How does an antibody grip a surface that offers exposed backbone, a small hydrophobic patch and charged side chains side by side? This site on the RBD domain of human regulator of G-protein signaling 12 presents all three, spread over strands, a loop and a helix.

Target sequence: KHCCIHLPDGTSCVVAVKAGFSIKDILSGLCERHGINGAAADLFLVGGDKPLVLHQDSSILESRDLRLEKR

Starting antibody Fv: VH: EVQLVQSGAEVKKPGASVKVSCKASGYTFTDYWMHWVRQAPGQGLEWIGGILAKYGTTKYRRKFQGRVTMTADTSTSTVYMELSSLRSEDTAVYYCTRSGGGLRRFAFDYWGQGTLVTVSS VL: DVQVTQSPSSLSASVGDRVTITCRSSQSEDPFFIIPLLSWYLHKPGKAPQLLIYGDSYRASGVPDRFSGSGSGTDFTLTISSLQPEDFATYYCLQVYDGLSTFGQGTKVEIK

In silico complex, binder last:
Amino acid sequence: KHCCIHLPDGTSCVVAVKAGFSIKDILSGLCERHGINGAAADLFLVGGDKPLVLHQDSSILESRDLRLEKR
Amino acid sequence: EVQLVQSGAEVKKPGASVKVSCKASGYTFTDYWMHWVRQAPGQGLEWIGGILAKYGTTKYRRKFQGRVTMTADTSTSTVYMELSSLRSEDTAVYYCTRSGGGLRRFAFDYWGQGTLVTVSS
Amino acid sequence: DVQVTQSPSSLSASVGDRVTITCRSSQSEDPFFIIPLLSWYLHKPGKAPQLLIYGDSYRASGVPDRFSGSGSGTDFTLTISSLQPEDFATYYCLQVYDGLSTFGQGTKVEIK
Repeated sequence: KHCCIHLPDGTSCVVAVKAGFSIKDILSGLCERHGINGAAADLFLVGGDKPLVLHQDSSILESRDLRLEKR
Repeated sequence: EVQLVQSGAEVKKPGASVKVSCKASGYTFTDYWMHWVRQAPGQGLEWIGGILAKYGTTKYRRKFQGRVTMTADTSTSTVYMELSSLRSEDTAVYYCTRSGGGLRRFAFDYWGQGTLVTVSS
Repeated sequence: DVQVTQSPSSLSASVGDRVTITCRSSQSEDPFFIIPLLSWYLHKPGKAPQLLIYGDSYRASGVPDRFSGSGSGTDFTLTISSLQPEDFATYYCLQVYDGLSTFGQGTKVEIK
């Protein structure tokens, strides 16, 4: 239903996830809201080294802990 | 065990500034947000803002923007809140409090004892 | 800024009563994504506030099971199933939204 995302400045927020919205939709929305260049940003699982695949459905993120990083 | 110990009570005149300290112990100081919350007499709790020492990131409630400055000293694990241009309505007990980790990161799990700041002519 | 409305502002109750306090957050113009999360605190004069409930419904360490939190979206409820003498206090909800925190106005629970 939701996930936690840690922004580069250390702010954490809770984000709604649901079927039919992609990981790209979440990344784009957060970047727009926080003045981050979305074309130069990625989402990672906390503890992971691989960027998440942006076309995957956001529902797979339920209850996950993520970090947003600028390239 | 987590402890937050605040500086002592202050009496100030209108127009002055006050700087309250909060010394943390029992956890990794830089990993957790520290917040300031006040309660004026007869009023509810009011969040002022917070700081994350790791990056020096601050967030302030809009009404305090321009009058409040929060800083952290990692060598002493101490957070400071300075409030300027004091008015009588700034008379309150000021608390420091920590956001928790993990599931508690969006709640204030430990609180300082409070610091009374009195602003009077 | 998101507003948080807590009700009632005060109530009178007897030991053993069931007490219900509600908190409603307004929703900003957020198209799909950022949602508020609420927690509940007990505050007695001369003492620091005490965390009761965090997240949706988790009790903090040492909090008796007569305290429960429930709710969804923007509406959240604190319930005290059987009020005890030590529960007479002021209760606050706290909403965290996009790194900003807002307390409700408080609910004073007084002995009848």

Every verdict on binding comes from computation, as does every structure, and nothing is measured. Numbering is sequential along each chain. Antibody residues are always marked heavy or light, and all others belong to the target.

The first mutant changes light Ile34, which rests against Leu30 and Arg33 on the target helix, to Tyr. It ranks far worse than the starting design, which remains the current lead. The model finds no reliable binding pose, so a poor fit for the larger ring is only a guess.

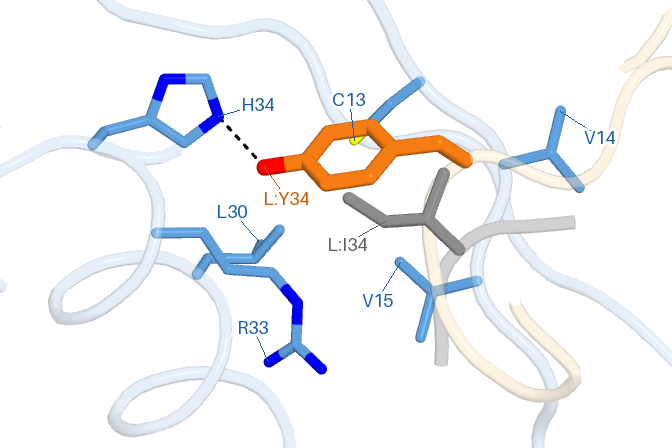
Light Ile34 to Tyr, with the old side chain gray, the new one orange, and target residues including Leu30 and Arg33 blue. Throughout, dashed lines are the polar contacts of just the one model drawn; the text follows the consensus of the predictions, so the two can differ.

Next, heavy Thr57 to Trp is paired with light Asp98 to Leu. The threonine hydrogen-bonds to the Asp9 backbone, while the aspartate forms a salt bridge with Arg33 and a hydrogen bond with His34. Predicted binding is far weaker. Again there is no trustworthy pose, and losing either polar anchor could be responsible.

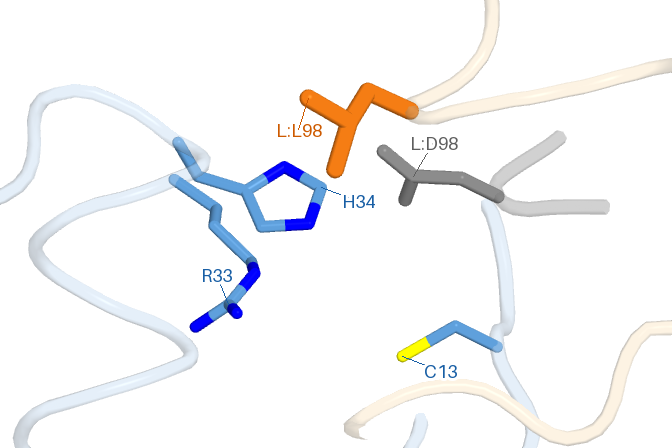
Light Asp98 to Leu, beside target Cys13, Arg33 and His34.

Heavy Tyr55 to Gln comes with heavy Arg105 to Thr. The tyrosine covers Asp9 and Gly10, and the arginine lies on Cys4 and His6 while pairing with Asp65. The mutant ranks about the same and is not kept. The glutamine hydrogen-bonds to the backbone of Pro8 and Asp9, while the threonine only grazes Ser12, so gains and losses may cancel.

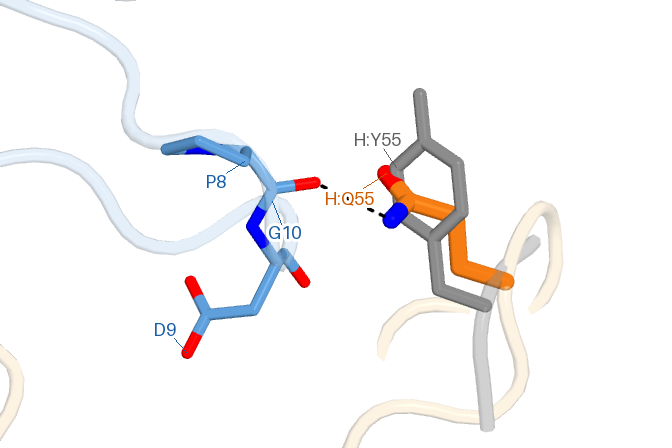
Heavy Tyr55 to Gln, beside target Pro8, Asp9 and Gly10.

In CDR-L1, light Phe33 to Gly removes a ring lying on Asp25 and Ile26, and light Ile35 to Leu reshapes a side chain touching His2 and Val14. This mutant ranks better and becomes the current lead. The two positions keep their backbone hydrogen bonds, to Ala16 and Val14 respectively, and the leucine lies along Val14, Val15 and Ala16. The loop may settle more comfortably against the strand, though neither mutation can be credited alone.

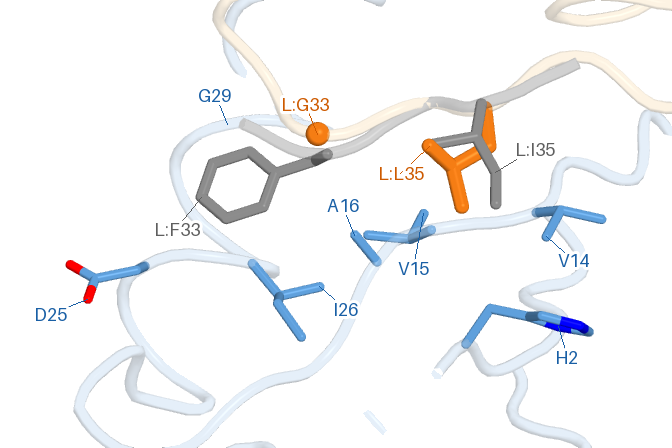
Light Phe33 to Gly and light Ile35 to Leu, with target Val14, Val15, Ala16, Asp25 and Ile26.

The next mutant combines light Leu35 to Trp, on that same strand, with light Phe32 to Asn, which replaces a ring touching Gly29, Glu32 and Arg33. It is predicted to bind far worse than the current lead. The asparagine reaches only Gly29, and the tryptophan touches His2 and Val14 but not Val15 or Ala16. Poorer coverage of helix and strand is a likely cause.

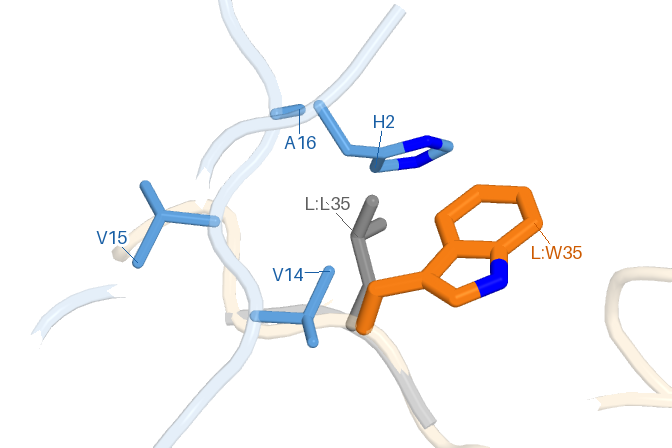
Light Leu35 to Trp, beside target His2, Val14, Val15 and Ala16.

Light Gly99 to Ser adds a side chain where the glycine just brushes Thr11 and Ser12. Predicted binding is weaker. The serine touches Thr11, but heavy Lys59 loses that contact, light Asp30 loses its salt bridge with Arg33, and light Asp98 its bond to His34. Those losses may outweigh the gain.

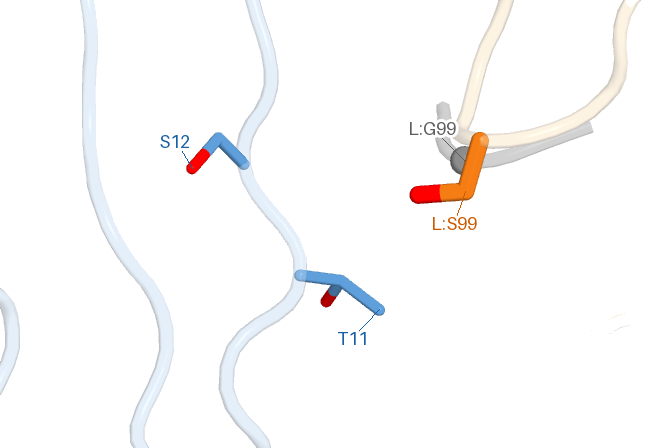
Light Gly99 to Ser, beside target Thr11 and Ser12.

Light Tyr97 to Phe takes the hydroxyl off a ring that skims Arg33. The ranking is essentially unchanged, and the current lead stays. The ring now rests on Arg33, apparently to little benefit.

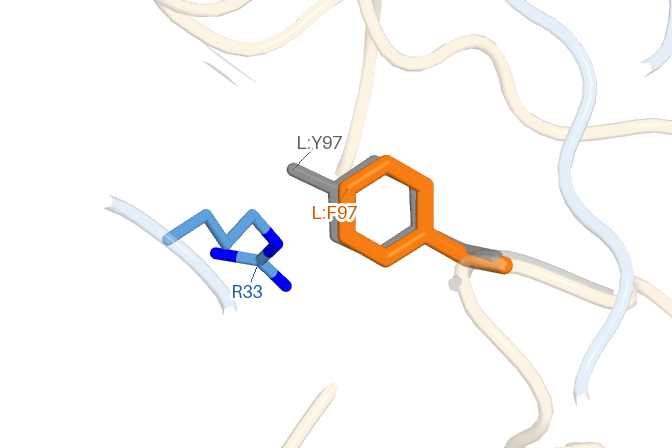
Light Tyr97 to Phe, beside target Arg33.

Heavy Tyr55 to Leu, over Asp9 and Gly10, is tried with light Asp98 to His, at Arg33 and His34. By the model, this mutant is far less likely to bind. The leucine keeps only Asp9, and the histidine hydrogen-bonds to both helix residues without a salt bridge. The missing charge may matter, but so may the missing aromatic ring.

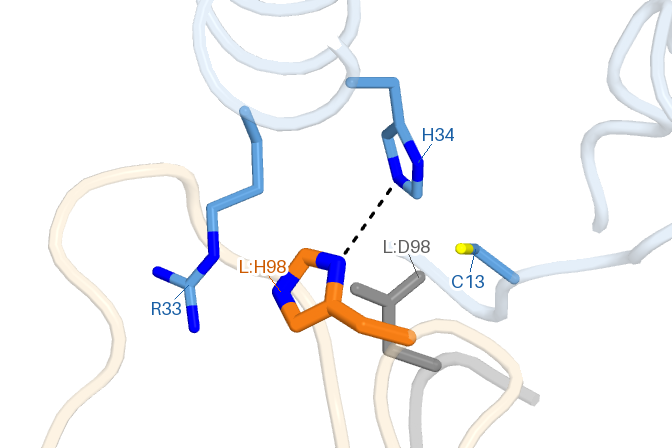
Light Asp98 to His, beside target Cys13, Arg33 and His34.

Light Leu37 to Met alters a contact with Val14, and light Gly99 to Ser returns alongside it, near Thr11 and Ser12. Predicted binding is stronger, so both mutations enter the current lead. The methionine stays on Val14, the serine and heavy Trp33 touch Thr11, and the losses seen with serine alone do not recur. Since serine alone ranks worse, the methionine appears to make the difference, perhaps because its flexible chain eases the fit.

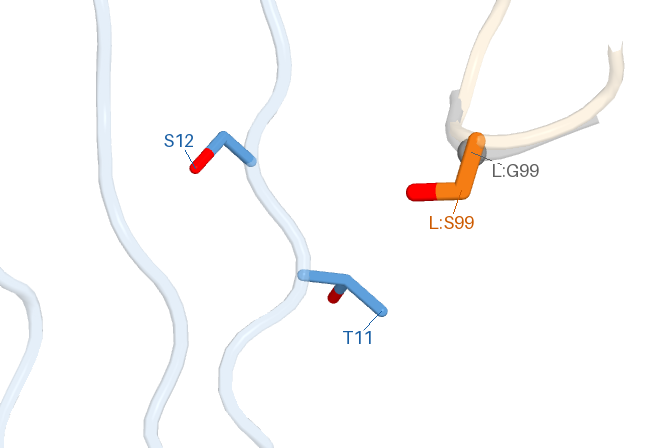
Light Gly99 to Ser in the double mutant, with target Thr11 and Ser12.

Heavy Phe106 to Ser replaces a ring spanning Cys4, Ser12, Cys13 and Val14, while light Asp30 to Tyr replaces a salt-bridge partner of Arg33. The pair ranks worse. The serine hardly reaches Val14 and the tyrosine makes no lasting contact, so lost packing, lost charge pairing or both could explain it.

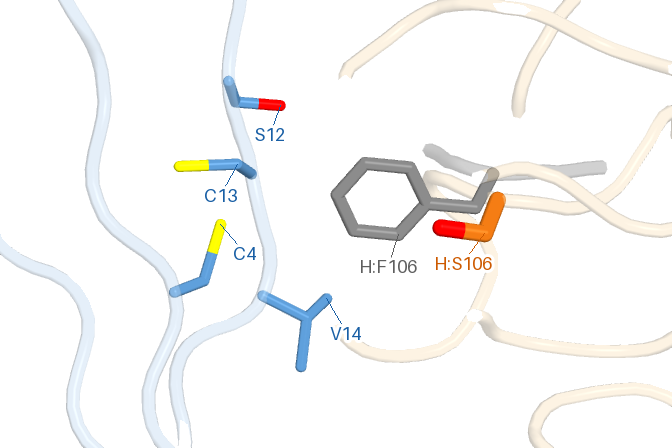
Heavy Phe106 to Ser, beside target Cys4, Ser12, Cys13 and Val14.

Heavy Tyr55 to Arg changes the cover over Asp9 and Gly10, and light Met37 to Leu restores the original residue on Val14. The mutant is predicted to bind far worse. The arginine bonds to the Pro8 backbone and touches Asp9 without forming a salt bridge, while the leucine still meets Val14. The reversion recreates the unfavorable pairing of light Leu37 with light Ser99, so the arginine probably bears only part of the blame.

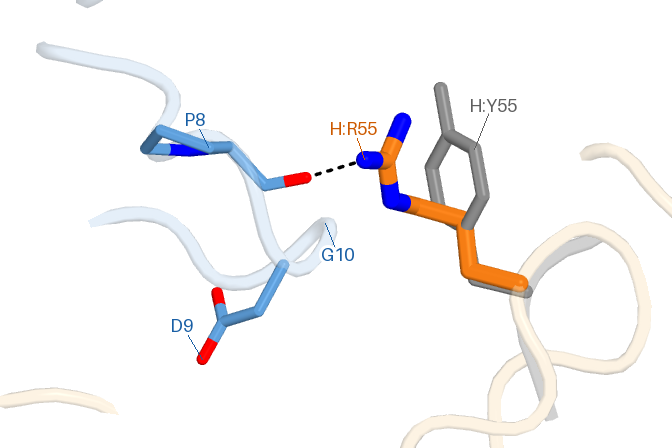
Heavy Tyr55 to Arg, beside target Pro8, Asp9 and Gly10.

Light Met37 to Leu, on Val14, is then combined with heavy Asp109 to His, at a position with no consistent target contact. Predicted binding is weaker. The histidine also stays off the target, the leucine keeps Val14, and light Leu35 loses Val15. This fits a preference for methionine, although an indirect effect of the histidine is possible.

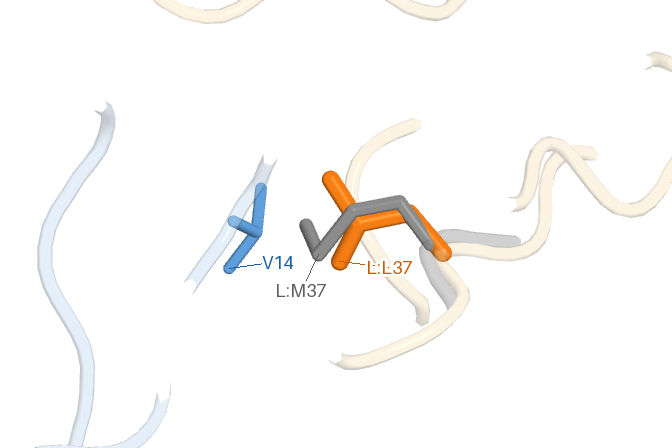
Light Met37 to Leu, beside target Val14.

Light Tyr58 to Asn changes a CDR-L2 residue that has no stable contact with the target. The mutant ranks better and becomes the current lead. The asparagine makes no stable contact either, so the contacts do not explain the gain.

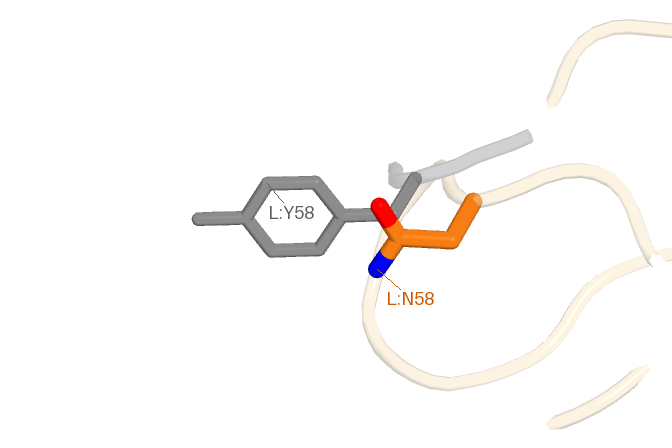
Light Tyr58 to Asn, with no target residue near enough to be drawn.

Heavy Trp33 to His shrinks a side chain that hydrogen-bonds to the Gly10 backbone and lies over Gly10 and Thr11. By the model, binding is far less likely. The histidine only grazes Gly10, while heavy Thr57 lets go of Asp9 and heavy Lys59 of Thr11. The large indole seems to support the whole grip on this loop.

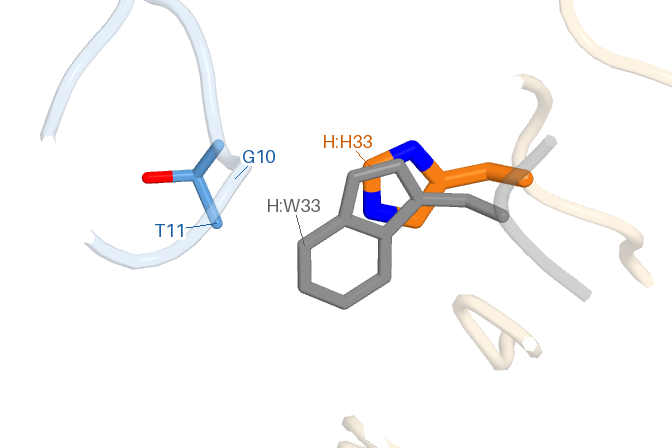
Heavy Trp33 to His, beside target Gly10 and Thr11.

Light Leu35 to Ile is paired with light Asp98 to His. In the current lead, the leucine touches His2, Val14, Val15 and Ala16, and the aspartate holds Arg33 and His34. This mutant ranks far worse. The isoleucine gives up Val15 and Ala16, and although the histidine hydrogen-bonds to Arg33, that arginine loses its salt bridges here and with light Asp30. Both mutations plausibly contribute.

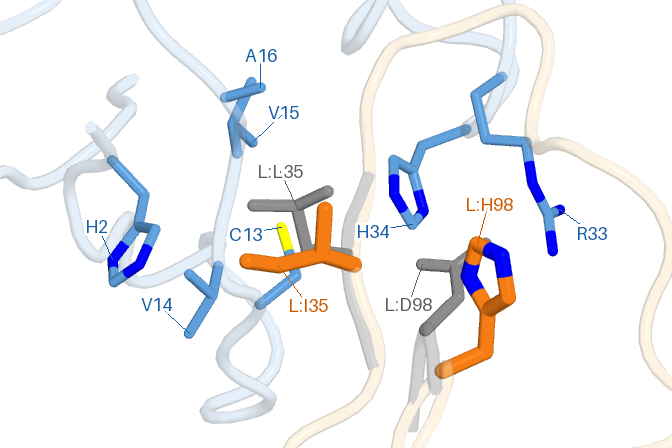
Light Leu35 to Ile and light Asp98 to His, with target Val14, Val15, Ala16, Arg33 and His34.

Heavy Phe106 to Thr replaces the ring on Cys4, Ser12 and Val14, and light Ile34 to Met alters the contact with Leu30 and Arg33. Predicted binding is far weaker. The methionine keeps those partners and adds Cys13, but the threonine scarcely meets Val14, and heavy-chain packing on Asp9 and Gly10 thins. Loss of the ring is the likelier cause, though it is never tested alone.

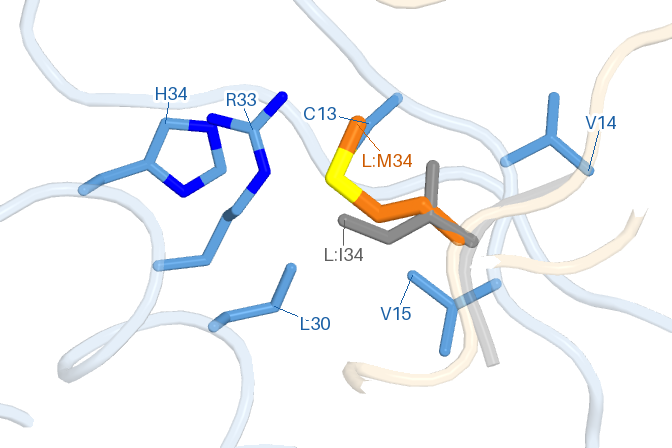
Light Ile34 to Met, with target residues including Cys13, Leu30 and Arg33.

The best design overall keeps the original heavy chain and carries light Phe33 to Gly, light Ile35 to Leu, light Leu37 to Met, light Tyr58 to Asn and light Gly99 to Ser. It ranks far better than the start, and its interface is predicted with confidence.

Final sequence: VH: EVQLVQSGAEVKKPGASVKVSCKASGYTFTDYWMHWVRQAPGQGLEWIGGILAKYGTTKYRRKFQGRVTMTADTSTSTVYMELSSLRSEDTAVYYCTRSGGGLRRFAFDYWGQGTLVTVSS VL: DVQVTQSPSSLSASVGDRVTITCRSSQSEDPFGILPMLSWYLHKPGKAPQLLIYGDSNRASGVPDRFSGSGSGTDFTLTISSLQPEDFATYYCLQVYDSLSTFGQGTKVEIK

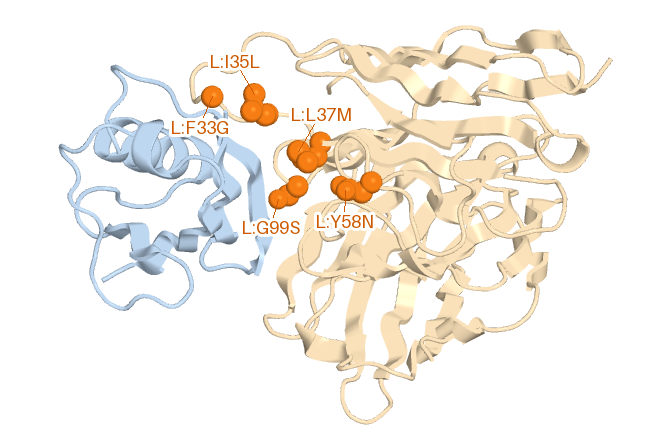
The final complex, with the target pale blue, the antibody pale orange, and side chains that differ from the start as orange spheres.

Against this target, the predictions favor backbone pairing with the strand, flanked by hydrophobic packing. Light Gly33 and light Leu35 bond to the backbone of Ala16 and Val14, while light Leu35, light Met37 and the aromatic heavy Phe106 gather around Val14. At the helix, they favor light Phe32 and light Ile34 for packing, with the acidic light Asp30 and light Asp98 pairing with Arg33. Around Asp9 and Gly10, they favor a large hydrogen-bonding ring, heavy Trp33, supported by heavy Tyr55 and heavy Thr57. Light Asn58 is also preferred, for reasons that remain unclear.

The clearest things to avoid, by the model, are Tyr at light 34, His at heavy 33, and light Ser99 without light Met37. Double mutants also argue, less directly, against small polar residues at heavy 106 and against removing the acids around Arg33. Extra contacts alone do not reliably improve predicted binding, so check what each mutation costs elsewhere in the interface.